Mutations in a minibinder against ATP synthase subunit delta

The target was ATP synthase subunit delta from Sulfurihydrogenibium azorense.

Target sequence: MKVDKKFLKKVVKGMIKVLGNDEEKLSNTSKALDILSLLYKSNSNFRNIILSPTVSLEEKEKAVSKILDVLNLPQEVKPFIFLAVKENKGNIIKELNKAFRFEVEKFFATVQGEVITAHPIDEDLLNQIKTVLESKIGKKIEFTVKEDKSLIGGAVIKAGSYILDTSVRNYLKQLERSLTRF

Starting binder sequence: NDADNELEIKELRIVYKLAKIHADALIKEIKQREAEGDDEDNILDIKSDKKLLKIAYNRMRNVREQIEELKQ

A model of the two together, with the target as the first chain:
């Protein structure tokens, strides 16, 4: 039976969202999923319990829960595995470890950024800022937007260590330095 | 090279649009203050806004010139 790649990706992204930047829980989840995927591939009794239409959902969840407890899988991740069993997509367990590792690596390649504006900006301008900054730093960026009228005009754009300050406040500071050095 | 110039032009267009947003906000504010009357504080605020508007227009012009230089 073919693994539903779209469902697999959604489950793994959901796991990462609930774990966030907790590196210990992410590592423990990765290790637990390695063992779980191996067990699915190597143990026909486990696989048959998960996939069988004659095994009740309650029996499937009991079997899975016992294994997940031994593996120290974080509690907040367990519901995603139970969802796969409930939806008759338990075969994603075969590839869970690889998919989780891939999406964790992708998630940490994303940079957190800020756009701080003196005046409101529309979504089209925000998308243009995102595209340009992603090209400059070579990474995907997730921006939050804030307003700060003390900028007077323009914006301050931050992405990782990169800062682009186009504010009138900064311009006036540079002009003042220029004039006082004469 | 052409790829670096294109990215710099796109960045400069962002700066231009931000300056234009500021200029449009200042124009609206000046019109509101002019409608409110001629007390001394209001006149000073209009004068300050007009000075900032000149800065915004100068920034827009300078950015446009930089873009044209990169296209050559």
């Amino acid at each position: 039976m073919k693994v539903d790649k779209k469902f697999l990706k959604k489950v793994v992204k959901g796991m990462i969202k609930v774990l966030g930047n907790d590196e210990e829980k992410l590592s423990n989840t990765s290790k637990a999923l390695d063992i779980l995927s191996l067990l699915y591939k190597s143990n026909s009794n486990f696989r048959n319990i998960i996939l069988s239409p004659t095994v009740s959902l309650e029996e499937k969840e009991k079997a899975v829960s016992k294994i997940l407890d031994v593996l120290n899988l974080p509690q907040e991740v367990k519901p995603f595995i139970f969802l796969a069993v409930k939806e008759n997509k338990g075969n994603i367990i075969k590839e869970l470890n690889k998919a989780f590792r891939f999406e964790v690596e992708k998630f940490f390649a994303t940079v957190q950024g800020e756009v701080i504006t003196a005046h409101p900006i529309d979504e089209d301008l925000l998308n243009q800022i995102k595209t340009v900054l992603e090209s400059k730093i070579g990474k995907k960026i997730e921006f939050t937007v804030k307003e700060d009228k003390s900028l007077i005009g323009g914006a301050v754009i931050k992405a990782g260590s990169y800062i682009l300050d186009t504010s009138v406040r900064n311009y006036l500071k540079q002009l003042e330095r220029s004039l006082t050095r004469f | 090279n052409d790829a670096d110039n294109e990215l710099e032009i796109k960045e400069l267009r962002i700066v231009y649009k931000l300056a234009k947003i500021h200029a449009d906000a200042l124009i609206k504010e000046i019109k509101q203050r002019e409608a409110e009357g001629d007390d001394e504080d209001n006149i000073l605020d209009i004068k300050s806004d007009k000075k900032l508007l000149k800065i915004a227009y100068n920034r827009m012009r300078n950015v446009r010139e930089q873009i044209e230089e990169l296209k050559q």

All structures and outcomes here were computed, and none was measured by experiment.

1. Leu7Ile with Ile21Thr, both in the binder's first helix, likely disfavored complex formation. Leu7 had rested against target Val132, Ser135 and Lys136, whereas isoleucine kept only Lys136, and binder Lys10 took up Val132. The smaller, polar Thr21 only grazed target His119, on which Ile21 had packed. Either loss could have mattered, and the starting design remained the parent sequence.

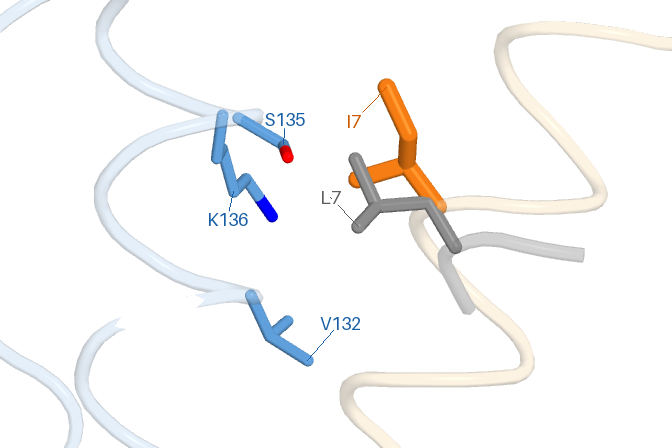
Leu7Ile beside target Val132, Ser135 and Lys136, with the old side chain gray, the new one orange and target residues blue. Each close-up shows one of several predicted models, with close polar atoms joined by dashes; a bond that most other predictions lack is treated as absent in the text.

2. Given His22Met and Arg59Leu, the binder was predicted to bind much worse than the parent sequence. His22 had packed against target His119, Ile152 and Gly153 and hydrogen-bonded to the Ile152 backbone. Arg59, in the second helix, had bonded to the backbone of target Thr166. Neither new side chain could make such bonds, a possible reason why the candidate could not be placed reliably on the target.

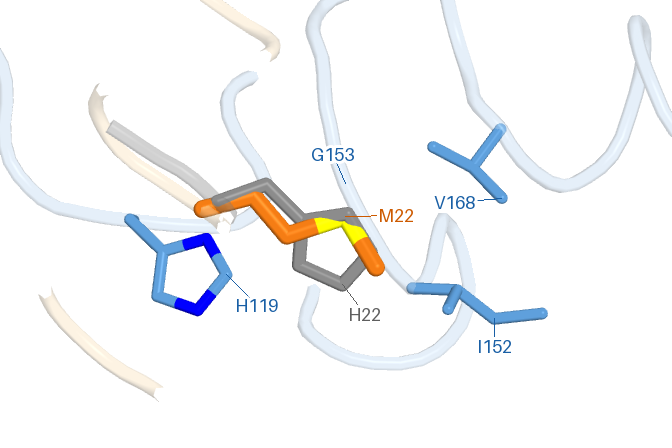
His22Met with target His119, Ile152, Gly153 and Val168.

3. The predicted effect of Leu18Lys with Leu52Phe was to reduce binding sharply. Binder Leu18 had contacted target Leu125 and Ala155, and Leu52 had contacted target Ile152. No dependable complex emerged. Burying a charge among nonpolar residues is costly, which made Lys18 the likelier cause, although it was not tested alone.

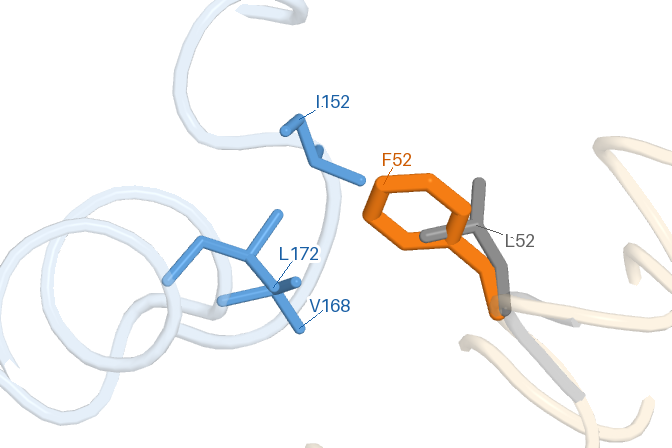
Leu52Phe, laid onto the earlier design's pose, with target Ile152, Val168 and Leu172.

4. The Leu7Met, Leu18His candidate was expected to bind far worse than the parent sequence. Its placement was uncertain, so its contacts could not be read. Methionine kept position 7 nonpolar, but histidine brought a polar ring to target Leu125 and Ala155, where it presumably fitted less well than leucine.

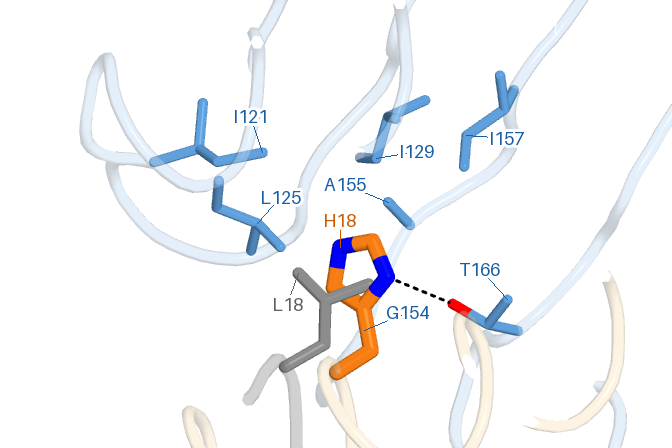
Leu18His with target Leu125, Ala155 and neighboring residues.

5. Glu11Asp, Ile21Val and Arg59Lys were together annotated as strongly affinity-reducing in the prediction. Asp11 kept the salt bridge to target Lys136 and gained a hydrogen bond to Tyr162, but lost Leu164. Val21 only brushed target His119, while Lys59 preserved the bond to Thr166. Binder Leu7 also slipped off target Val132 and Ser135, with Lys10 picking up Val132. The polar links survived, which suggested that the shorter side chains had cost useful packing.

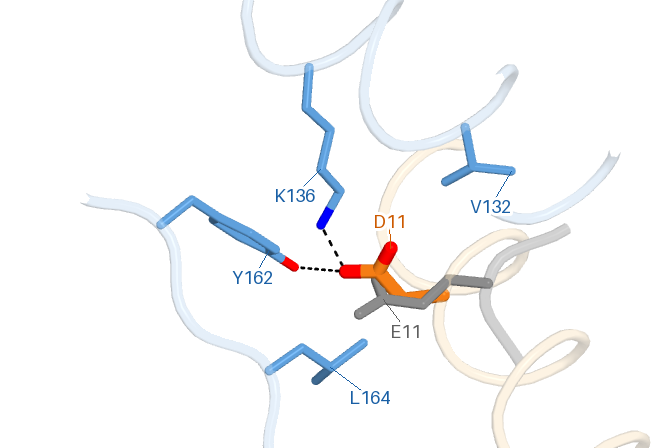
Glu11Asp with target Val132, Lys136, Tyr162 and Leu164.

6. Lys17Tyr, Leu18Val and His22Ala likely disfavored complex formation heavily. Binder Lys17 had lain against target Leu125 and hydrogen-bonded to Gln128. Replacing it while shrinking positions 18 and 22 disturbed a long stretch of the first helix's binding face. No trustworthy arrangement was found, and the three effects could not be separated.

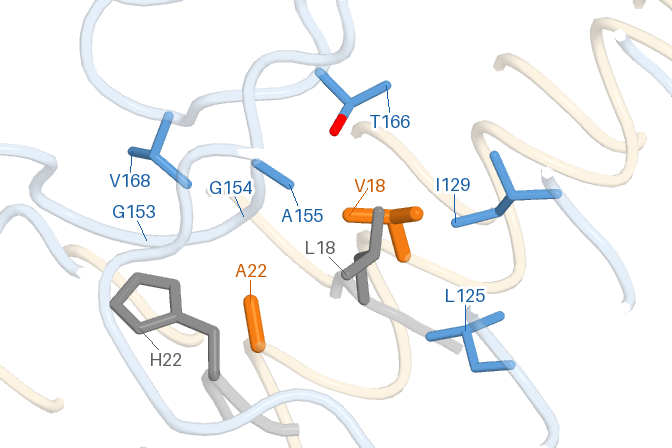
Leu18Val and His22Ala with target Leu125, Gly153, Ala155 and nearby residues.

7. With Leu18His and Asp39Gly, the binder was expected to bind much worse, and the model again settled on no reliable complex. Asp39 lay in a binder loop without steady target contact. The mutation shared with candidate 4 was Leu18His, strengthening the inference that the surface at target Leu125 and Ala155 preferred leucine to a polar ring.

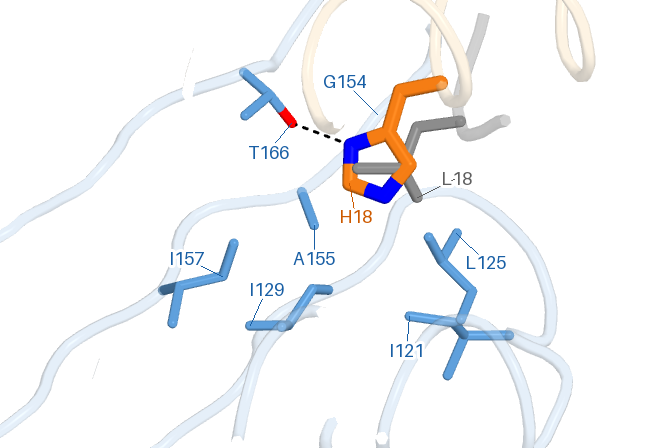
Leu18His facing target Leu125, Ile129, Ala155 and their neighbors.

8. Relative to the parent sequence, Leu7Lys with Val15Ala greatly reduced predicted binding. Lys7 made only glancing contact with target Ser135 and may have been repelled by target Lys136. Ala15 no longer reached target Thr166, where valine had packed. Binder Lys10 gained contact with target Val132, evidently too little to compensate.

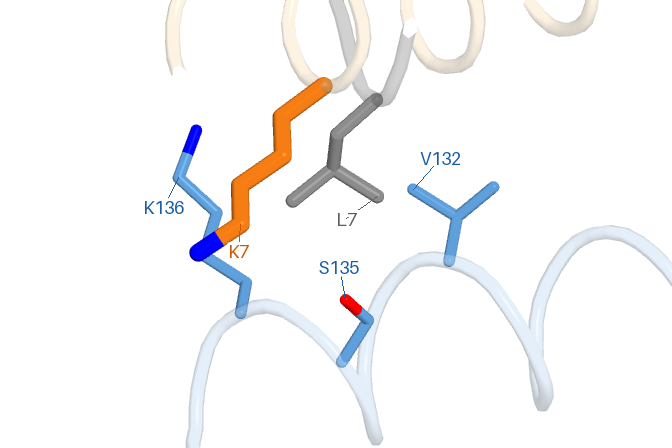
Leu7Lys with target Val132, Ser135 and Lys136.

9. The Leu52Phe, Arg59Leu candidate was predicted to bind worse. Phe52 still met target Ile152, but Leu59 lost the Thr166 backbone bond and found no steady partner. Binder Ala25 also left target His119. Both mutations had appeared earlier, and the smaller setback here hinted that Leu18Lys and His22Met had contributed to those larger losses.

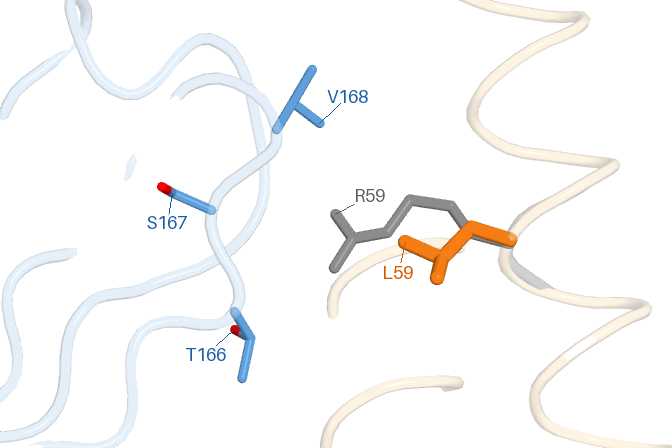
Arg59Leu with target Thr166, Ser167 and Val168.

10. The predicted annotation for Ala19Val, His22Phe and Arg59Tyr was affinity-enhancing. Tyr59 kept the hydrogen bond to the target's Thr166 backbone and added packing against Thr166, Val168 and Tyr171. Phe22 gave up histidine's backbone bond but held its other contacts and reached target Val168, while Val19 only skimmed Thr166. Binder Asn58 and Asn62 now bonded to target Tyr171, and Ile55 reached Leu172, although Ala25 and Leu52 loosened their contacts. Broader coverage of the target's helix around Tyr171 plausibly explained the gain. All three mutations entered the new parent sequence.

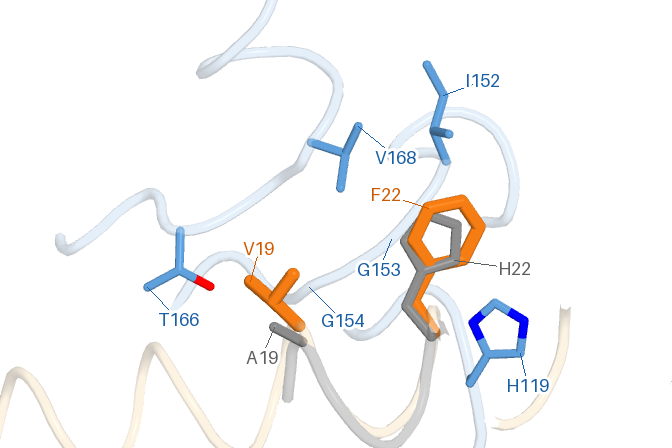
His22Phe and Ala19Val with target His119, Ile152, Thr166, Val168 and nearby residues.

11. Lys17His, Phe22Gly and Tyr59Leu likely disfavored complex formation relative to that new parent. His17 stayed on target Leu125 but lost the Gln128 bond, and Gly22, with no side chain, scarcely met the surface that phenylalanine had covered. Leu59 retained target Val168 and Tyr171 but lost Thr166. New contacts from binder Ile14 to target Gln128 and from Leu18 to Gly154, including a backbone hydrogen bond, did not make up the difference.

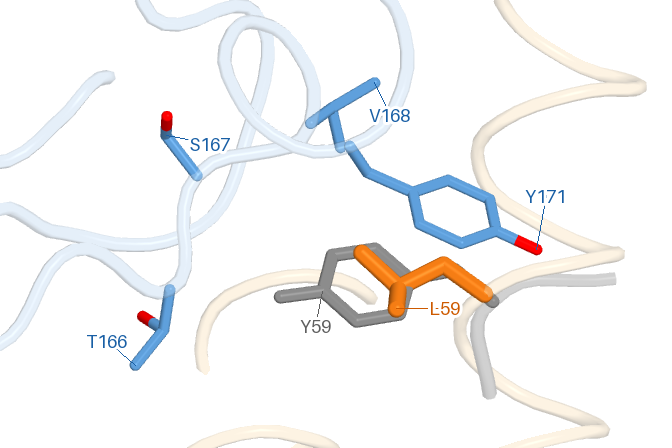
Tyr59Leu with target Thr166, Ser167, Val168 and Tyr171.

12. Given Glu11Val, Ile14Leu and Phe22Glu, the binder was predicted to bind far worse. Val11 kept target Leu164 but lost the Lys136 salt bridge and a Tyr162 hydrogen bond that Glu11 made in this parent. Leu14 retained target Ile129 and Val132 and added Gln128. Glu22 bonded to target His119 but lost Val168, and binder Asn62 released Tyr171. A charge beside target Ile152 and Gly153 may have been costly, though no mutation was isolated.

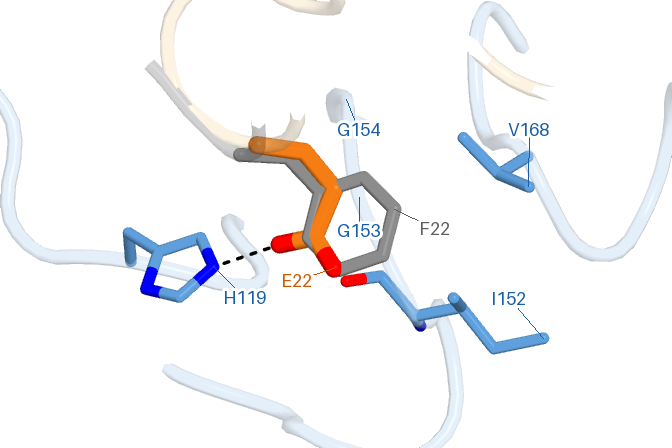
Phe22Glu with target His119, Ile152, Gly153, Gly154 and Val168.

13. The modelled effect of Leu52Val with Asn58Asp was a large reduction in binding. Little changed at either site: Val52 grazed target Ile152 as leucine had, and Asp58 still bonded to target Tyr171. Elsewhere, binder Ile21 lost target His119 and Asn62 lost Tyr171. These shifts did not readily explain so large a drop.

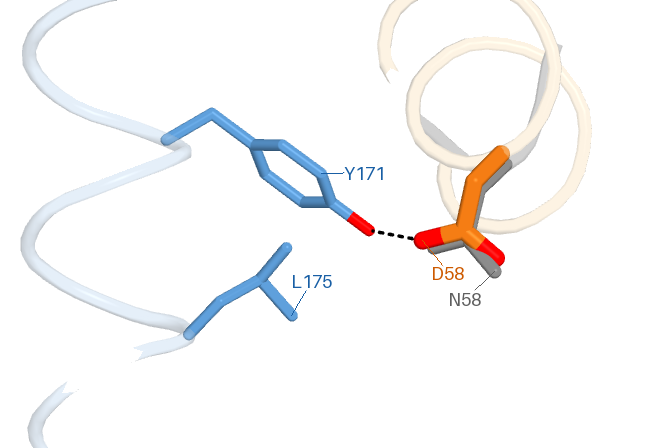
Asn58Asp with target Tyr171 and Leu175.

14. The Asn5Asp, Phe22His, Gln66Glu candidate was expected to bind about as well as the parent sequence, which was retained. Binder positions 5 and 66 had no steady target contact before or after. His22 traded target Val168 for hydrogen bonds to His119 and the Ile152 backbone. Either ring therefore seemed acceptable, suggesting that candidate 10 had owed more to Tyr59 than to Phe22.

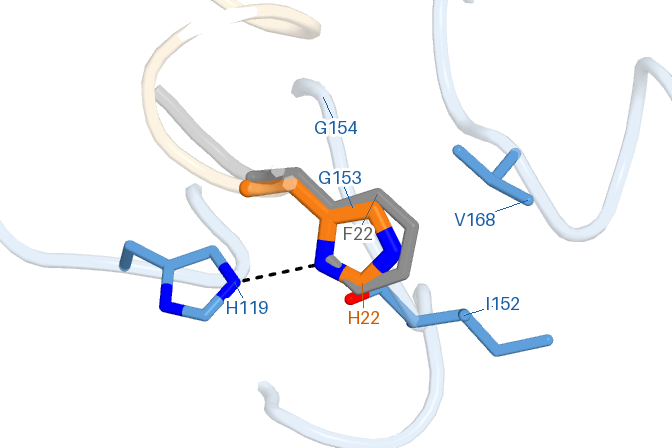
Phe22His with target His119, Ile152, Gly153, Gly154 and Val168.

15. Glu11Ile with Leu52Trp was annotated as affinity-enhancing in the prediction. Ile11 remained against target Leu164 while giving up Lys136 and Tyr162, so the salt bridge was dispensable in this combination. The large ring of Trp52 spanned target Ile152 and Leu172, where leucine had only brushed Ile152. That extra nonpolar packing was a plausible source of the gain, but the mutations were not separated. Both were carried into the parent sequence.

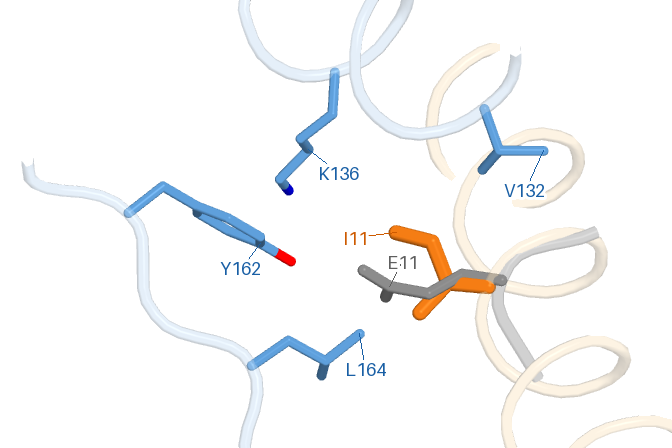
Glu11Ile with target Val132, Lys136, Tyr162 and Leu164.

16. Leu7Phe with Leu18Met likely disfavored complex formation. Phe7 kept target Lys136 and exchanged Ser135 for Val132 and Leu133, while binder Ile11 also gained Val132. Met18 kept target Ala155 and reached Ile129 and Gly154, but left Leu125. Both replacements were nonpolar and found new partners, so leucine's shape may have mattered at one or both sites. The candidate was set aside.

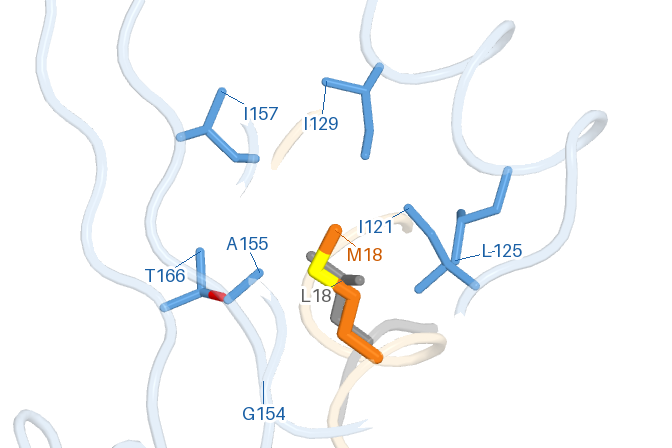
Leu18Met with target Leu125, Ile129, Gly154, Ala155 and neighboring residues.

The best design was candidate 15, carrying Glu11Ile, Ala19Val, His22Phe, Leu52Trp and Arg59Tyr. Its interface was modelled with confidence, and it was predicted to bind far better than the starting design.

Final binder sequence: NDADNELEIKILRIVYKLVKIFADALIKEIKQREAEGDDEDNILDIKSDKKWLKIAYNYMRNVREQIEELKQ

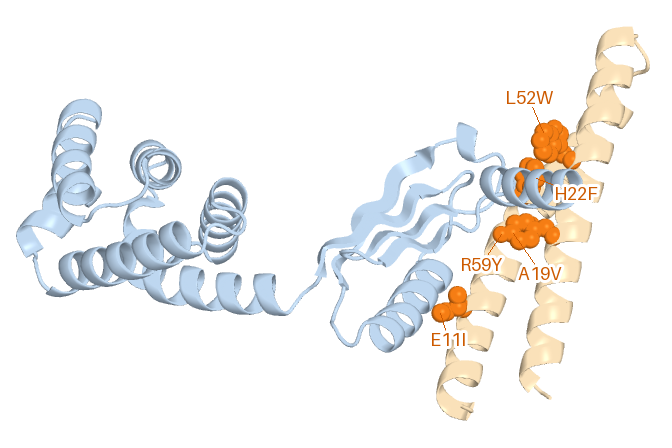
The whole final complex, with the target pale blue, the binder pale orange and side chains that differ from the start as orange spheres.

On the binder's first helix, the predictions favored a mostly nonpolar face: Leu7 against target Ser135 and Lys136, Ile11 against Leu164, Ile14 against Ile129 and Val132, Val15 against Thr166, and Ile21 against His119. Leucine was preferred at position 18, facing target Leu125 and Ala155, with Lys17 alongside bonding to Gln128. Position 22 suited a ring, phenylalanine or histidine, over target His119, Ile152 and Gly153.

On the second helix, they favored large aromatic side chains: Trp52 across target Ile152 and Leu172, and Tyr59 combining a Thr166 backbone bond with packing on Val168 and Tyr171. Binder Ile55 and Asn62 completed the contact around target Tyr171. The changes to avoid, judged from mutations made in combination, were polar or charged residues at 18, lysine at 7, glutamate at 22, leucine at 59, and smaller side chains at 15, 21 and 22.